# Design review: a minibinder for rat UPF0449 protein C19orf25 homolog

Target sequence: MSSKAKKRVVLPTRPAPPTVEQILEDVRGAPAQDPVFTALAPEDPLEPLPRAEDSEVQQEQIYQQSRTYVAMNERLRQAGDALRQKFDGLRQAGQRLEQDISQVTSATS

Starting binder sequence: SESEERLFKRIKEALKYGMSPNEVAKILYNEALRLIEKYAKEDPEEAEDLRKVLEFYMRKYRGNPFKQFKALLFMIRIARMRLAAQ

Predicted structure:
Amino acid sequence: MSSKAKKRVVLPTRPAPPTVEQILEDVRGAPAQDPVFTALAPEDPLEPLPRAEDSEVQQEQIYQQSRTYVAMNERLRQAGDALRQKFDGLRQAGQRLEQDISQVTSATS
Amino acid sequence: SESEERLFKRIKEALKYGMSPNEVAKILYNEALRLIEKYAKEDPEEAEDLRKVLEFYMRKYRGNPFKQFKALLFMIRIARMRLAAQ
């Protein structure tokens, strides 16, 4: 072997670590019916698991259930906030009444 | 399937080689949002519902990256189905 430098052989023998772009490429390139997009397990353990053939219909049903659940949770949160506001108003009214009673008592004493 | 195995394997490798679970979640979250905002041009009210469900899943599965990844992929699929129906 001569004095010419032994060129380091660059072999594509090891996969490079995944990049952001490779992850996005896989997500964007996967067909819509790919099982990788399978629905979340339903919160109700009695709900049937989706089948691959029926997955689009079942995915839509699970989304609609989630959409309804989120809307109901928002309504419940708003009702709780409204109730809390009413309790705060009653507490403040009670405090004002106690102050009024104290002022009357002090003035007559 | 081969696509599912490849995607999950690539996510696992990204985590093994130092990408944090939060970084993977951010990548998938940004892709879900990109599709939802694209759909918002067609149906802004449904896009708002999609955003609310997306945020619900992120909060619900906080601290559970695997469930967050599944939720994000699910929302990406729903958004793609909406766009494909256009």

All structures and binding effects here were predicted by a model, and experiments might show otherwise.

## E4->R, R34->Q, F56->I

For E4->R, R34->Q and F56->I, the direction of predicted binding was downward. Binder Q34 replaced a like-charge approach to target R28 with a hydrogen bond. However, binder position 4 lost its backbone hydrogen bond to target D34, and I56 kept target V70 but lost Y69. The starting sequence remained the working design.

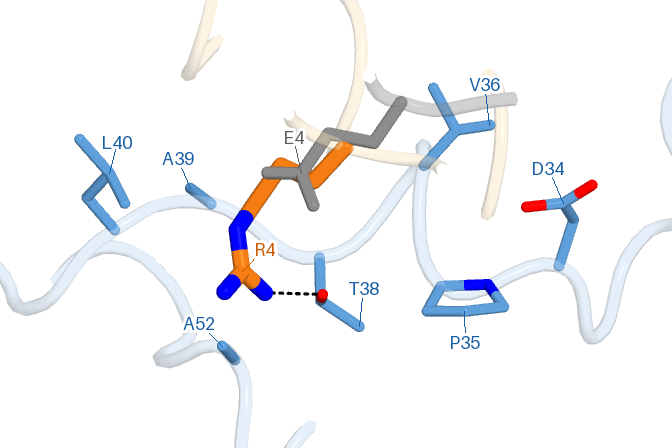
E4->R near target D34, P35, T38 and L40, with the old side chain gray, the new one orange and target residues blue. Throughout, dashed lines are the polar contacts of just the one model drawn; the description keeps to bonds found in a majority of the models.

## S1->V, L50->W, L73->F

The S1->V, L50->W, L73->F variant was predicted to bind about as well and was not kept. Both new rings retained the leucines' packing partners: target Y63 for binder W50, and target V36 and F37 for binder F73. Binder V1 made no lasting contact.

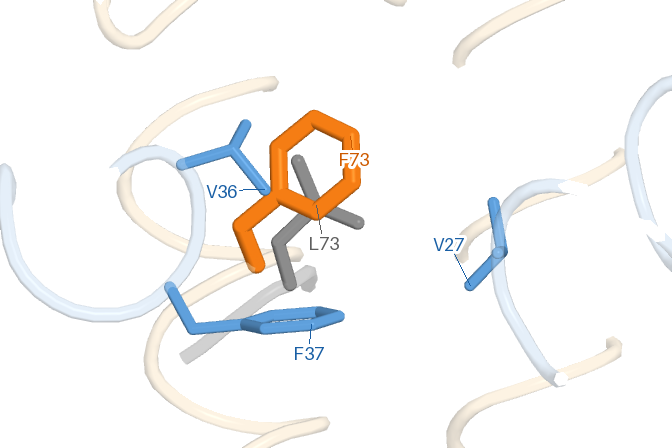
L73->F beside target V27, V36 and F37.

## K52->R, V53->D, L73->V

K52->R, V53->D and L73->V amounted to a large predicted downgrade and were dropped. The complex could not be modelled reliably. Binder V53 had rested against target Y63, S66 and R67, so burying a carboxylate there may have been costly, though the other mutations could also have contributed.

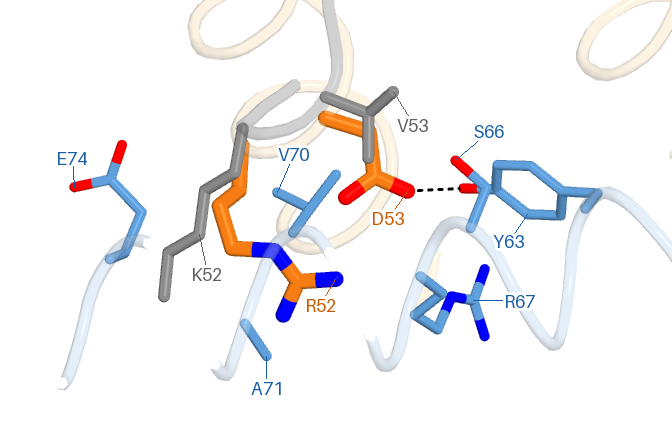
V53->D and K52->R with target Y63, S66, R67 and E74.

## E5->S, F8->L, Y57->F

The E5->S, F8->L, Y57->F change helped predicted binding and became the working design. Binder S5 formed a hydrogen bond to target D34, an acid that plausibly suited a hydroxyl better than the old glutamate. Binder L8 only grazed target V36, where F8 had packed, and F57 gave up a hydrogen bond to target S66.

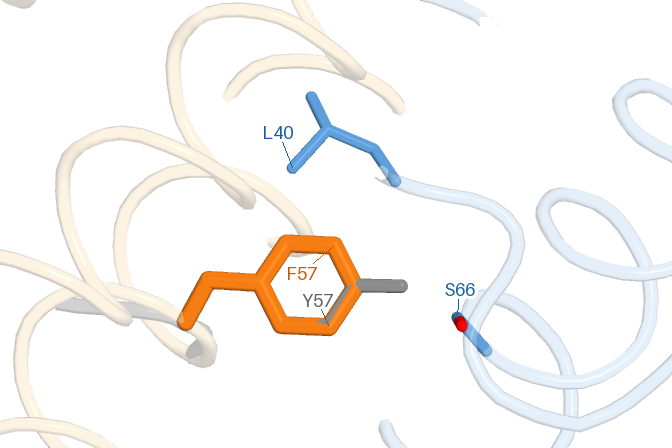
Y57->F near target L40 and S66.

## E13->Q, Y61->N, R80->M

With E13->Q, Y61->N and R80->M, predicted binding stayed about level, and the candidate was set aside. Binder M80 exchanged hydrogen bonds to the backbone of target V27 and A30 for packing against target R28. Binder Q13 still met target P18, while position 61 had no stable partner before or after.

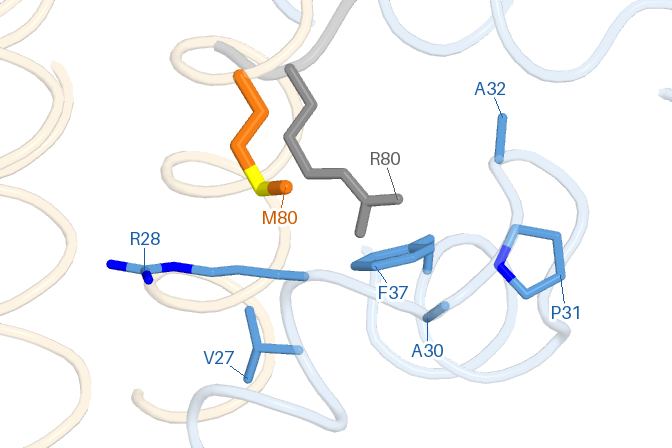
R80->M beside target V27, R28 and A30.

## V53->L, F69->N, L73->Y

The V53->L, F69->N, L73->Y variant was expected to bind about as well, leaving the working design unchanged. Binder L53 held target Y63 and S66 but lost R67. Binder Y73 kept target F37 and traded L40 for V36, while N69 lost only a glancing contact.

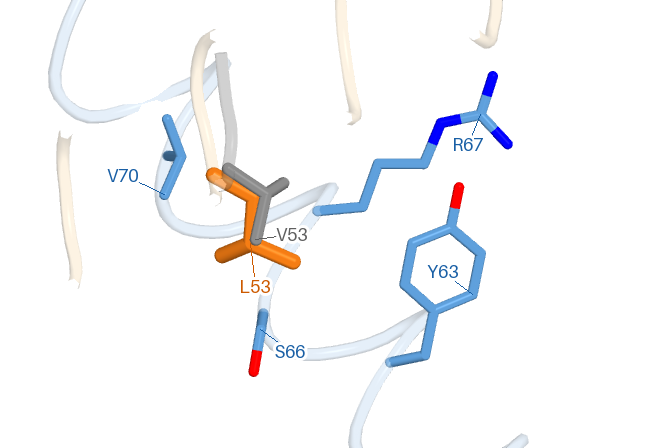
V53->L among target Y63, S66, R67 and V70.

## K52->N, K70->F, M81->H

K52->N, K70->F and M81->H made a neutral edit for computed binding and were not retained. Binder F70 shifted from target L40 to V36 and A39. Any benefit from that nonpolar contact may have been offset as binder position 52 lost its salt bridge to target E74 and position 81 left target E56.

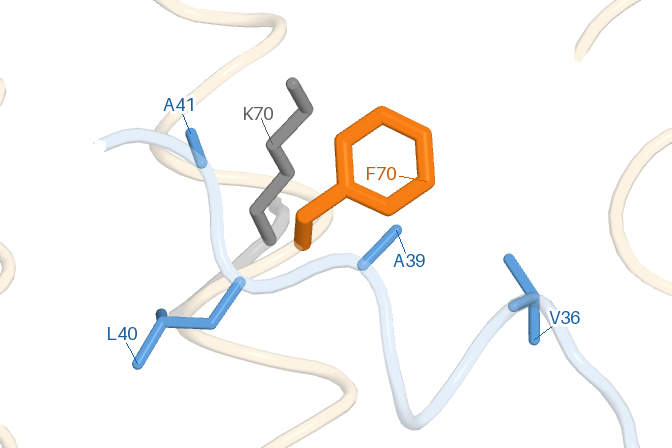
K70->F near target V36, A39 and L40.

## E13->Y, V53->I, F56->I

The E13->Y, V53->I, F56->I change hurt predicted binding and was discarded. Binder Y13 and I53 kept their predecessors' partners, while I56 held target Y69 but lost V70. The salt bridge from binder R6 to target D26 also disappeared, but neutral candidates had lost it too, so the contacts offered no clear explanation.

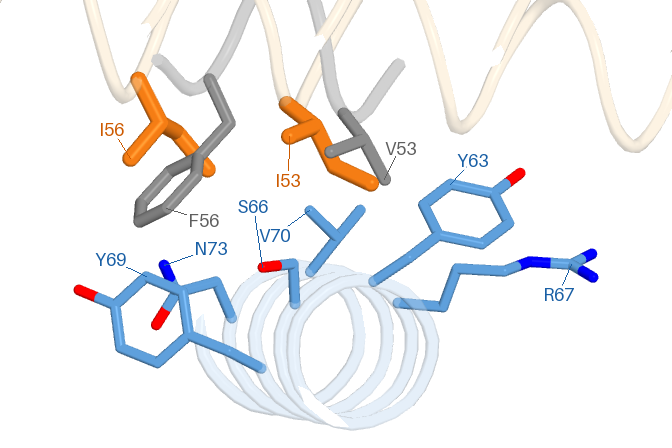
V53->I and F56->I against target Y63, S66, Y69 and V70.

## R10->L, F56->I, K70->I

For R10->L, F56->I and K70->I, predicted binding moved upward, and all three entered the working design. Binder I70 reached target V36 as well as L40, a nonpolar patch that probably suited isoleucine better than lysine. Binder L10 touched target D26 without the old salt bridge, and I56 kept target Y69 and V70. Having appeared in two poorer candidates, F56->I seemed a less likely source of the gain.

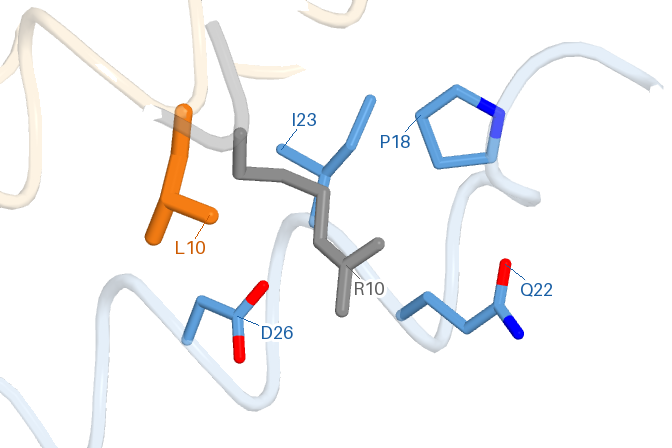
R10->L beside target P18, Q22, I23 and D26.

## A14->V, L50->Y, K52->H

The A14->V, L50->Y, K52->H variant was predicted to bind worse and was dropped. Binder H52 lost the lysine's salt bridge to target E74, and Y50 stayed against target Y63. Binder V14 made less contact with target P18 than alanine had, suggesting that the branched side chain fitted poorly.

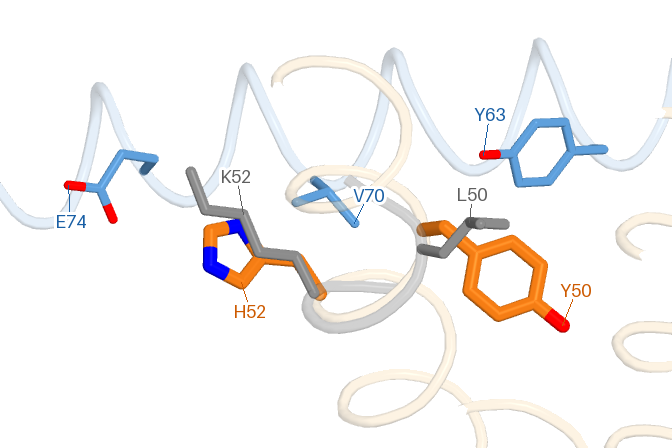
K52->H and L50->Y with target Y63, V70 and E74.

## L10->R, K16->R, R80->K

L10->R, K16->R and R80->K gave a slight predicted upgrade and were carried forward. Binder R10 recovered its salt bridge to target D26 and lay along P18, Q22 and I23. Binder K80 hydrogen-bonded to the backbone of target V27, R28 and A30, where arginine in the preceding design had reached only R28. Its amine probably suited the carbonyls exposed at that helix end. Binder R16 had no persistent contact.

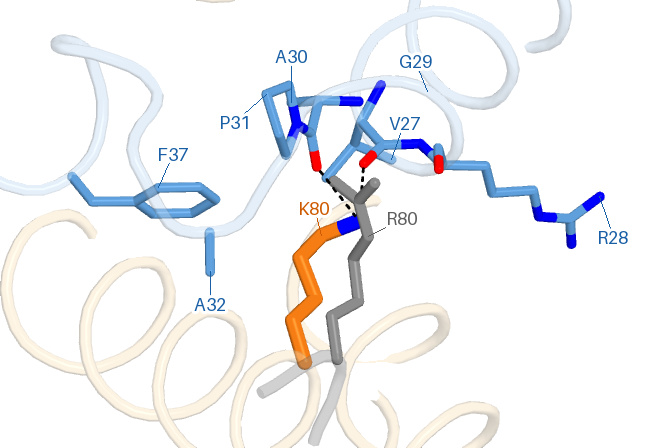
R80->K among target V27, R28, A30, A32 and F37.

## S5->F, R10->E, I70->K

The S5->F, R10->E, I70->K change severely hurt predicted binding and was rejected. Binder F5 lost the hydrogen bond to target D34, and E10 put a negative charge beside target D26. Binder K70 retained only target L40, whereas I70 had by then also covered target A41, P42, L49 and P50. Each could have contributed.

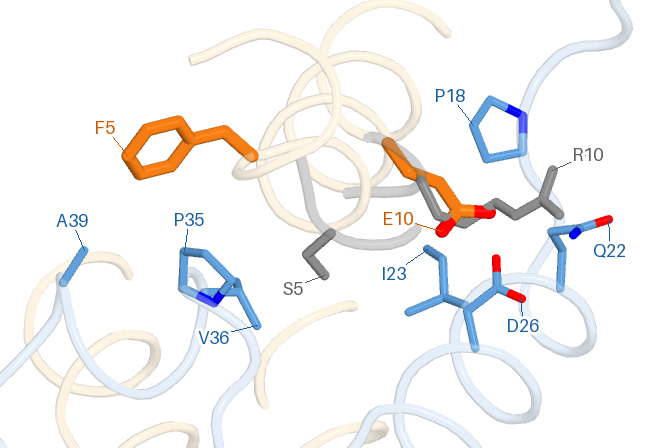
R10->E and S5->F with target P18, D26 and P35.

## L8->F, R10->E, D49->E

With L8->F, R10->E and D49->E, predicted binding went sharply downward, and none was kept. No dependable binding arrangement emerged. Repulsion between binder E10 and target D26 was again plausible, although binder L8 had packed against target V36 and A39, and binder D49 had paired with target R67.

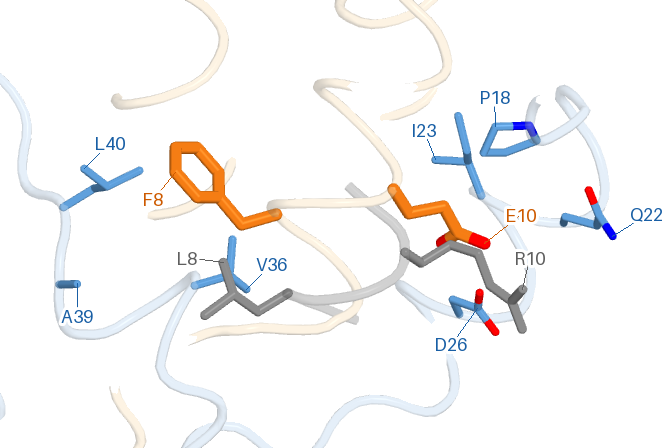
R10->E and L8->F with target D26, V36 and A39.

## E13->M, E31->V, Y61->F

The E13->M, E31->V, Y61->F variant was modelled as binding worse and was set aside. Binder V31 lost the salt bridge to target R28 and contact with L24, while binder F61 lacked the hydroxyl that had bonded to target E47. Added contact between binder M13 and target P15 apparently did not compensate.

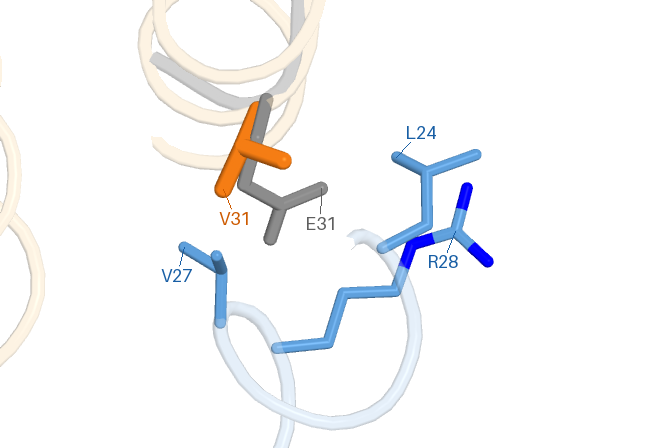
E31->V beside target L24, V27 and R28.

## R10->N, Y17->L, K52->D

R10->N, Y17->L and K52->D were a downgrade to expected binding, so the working design stood. Binder N10 offered target D26 a hydrogen bond in place of a salt bridge and no longer reached Q22 or I23. Binder L17 lost target P15, and D52 only brushed target V70. The shorter side chains may have covered too little surface.

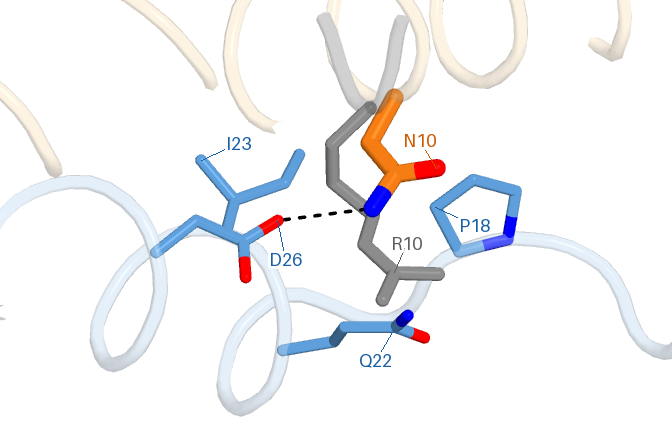
R10->N near target P18, Q22, I23 and D26.

## R10->Y, D49->E, F74->Y

The R10->Y, D49->E, F74->Y change greatly hurt predicted binding and was discarded. The binder's placement was too uncertain to interpret. Binder Y10 could not supply a positive charge for target D26, and Y74 added a hydroxyl where phenylalanine had nestled among target P50, Q59, I62 and Y63. Either might have mattered.

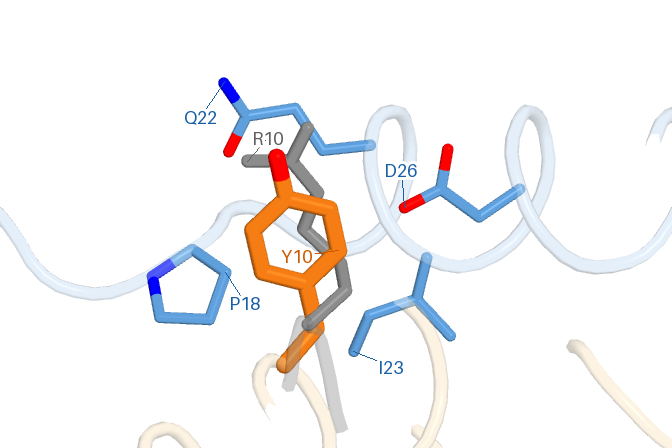
R10->Y with target P18, Q22, I23 and D26, the old binder overlaid on the new pose.

## Y17->W, V53->W, Y61->M

For Y17->W, V53->W and Y61->M, predicted binding fell steeply, and the candidate was dropped. With no trustworthy model of the complex, the cause stayed unclear. Tryptophan may have been too bulky for the place binder V53 had occupied against target Y63, S66 and R67.

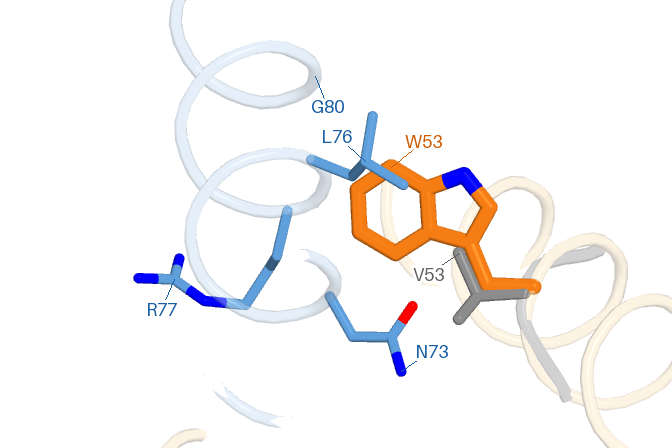
V53->W with target N73, L76, R77 and G80, the old binder overlaid on the new pose.

## I56->F, I70->K, K80->R

The I56->F, I70->K, K80->R variant was predicted to bind worse, so these reversions were not adopted. Binder F56 regained target Y69. Binder K70 formed a salt bridge to target E43 but lost most of isoleucine's loop contacts, and R80 lost target R28, A32 and F37. The lost packing probably outweighed the new charge pair.

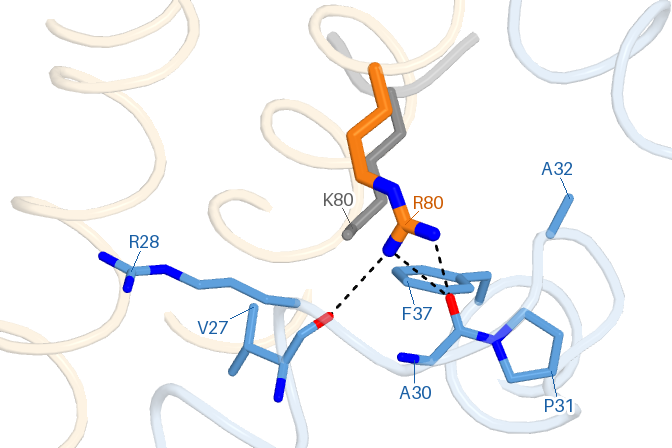
K80->R among target V27, R28, A30, A32 and F37.

## L7->Y, E13->Y, F74->R

L7->Y, E13->Y and F74->R were a large downgrade to predicted binding and were not kept. Binder Y7 added target A30 and D34 but lost V27, and Y13 bonded to the backbone of target P15. Binder R74 hydrogen-bonded to target T38, L40 and Q59 but left P50, I62 and Y63. New polar bonds seemingly could not replace that aromatic packing.

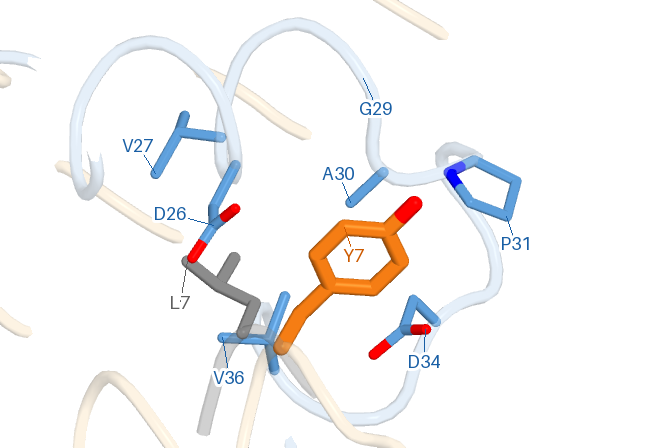
L7->Y near target D26, V27, A30, D34 and V36.

## The resulting design

The best design was the candidate made with L10->R, K16->R and R80->K. Relative to the start, it carried E5->S, F8->L, K16->R, F56->I, Y57->F, K70->I and R80->K. Its predicted binding was far better, with moderate confidence in the modelled interface.

Final binder sequence: SESESRLLKRIKEALRYGMSPNEVAKILYNEALRLIEKYAKEDPEEAEDLRKVLEIFMRKYRGNPFKQFIALLFMIRIAKMRLAAQ

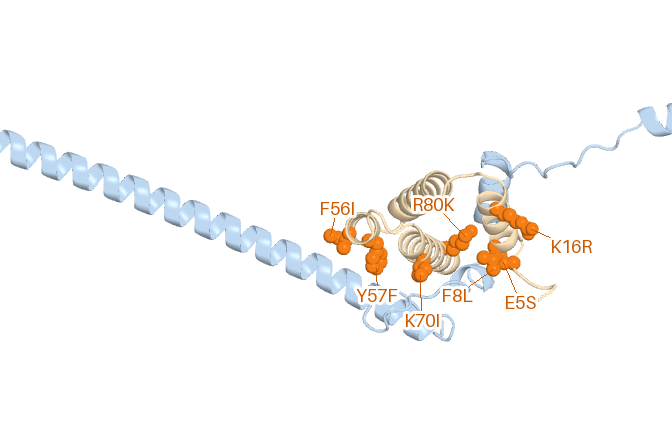
The final complex, with the target pale blue, the binder pale orange and side chains that differ from the start as orange spheres.

## What the predictions favored

No mutation was tested alone, so these preferences were inferred. The predictions favored nonpolar binder side chains at the core: I70 against the target loop around L40 and L49, F74 against target I62 and Y63, and compact V53 beside target Y63 and S66. Binder L7 and L73 covered target V27, V36 and F37, and position 73 also tolerated aromatic rings.

Around that core, they favored binder S5 as a hydrogen-bond donor to target D34, K80 at the backbone of target V27, R28 and A30, and acidic E31 and D49 opposite target R28 and R67. Binder R10 suited target D26, although leucine there had also appeared in an improved design.

They disfavored candidates with glutamate at binder position 10, aspartate or tryptophan at 53, arginine or tyrosine at 74, or a return to lysine at 70.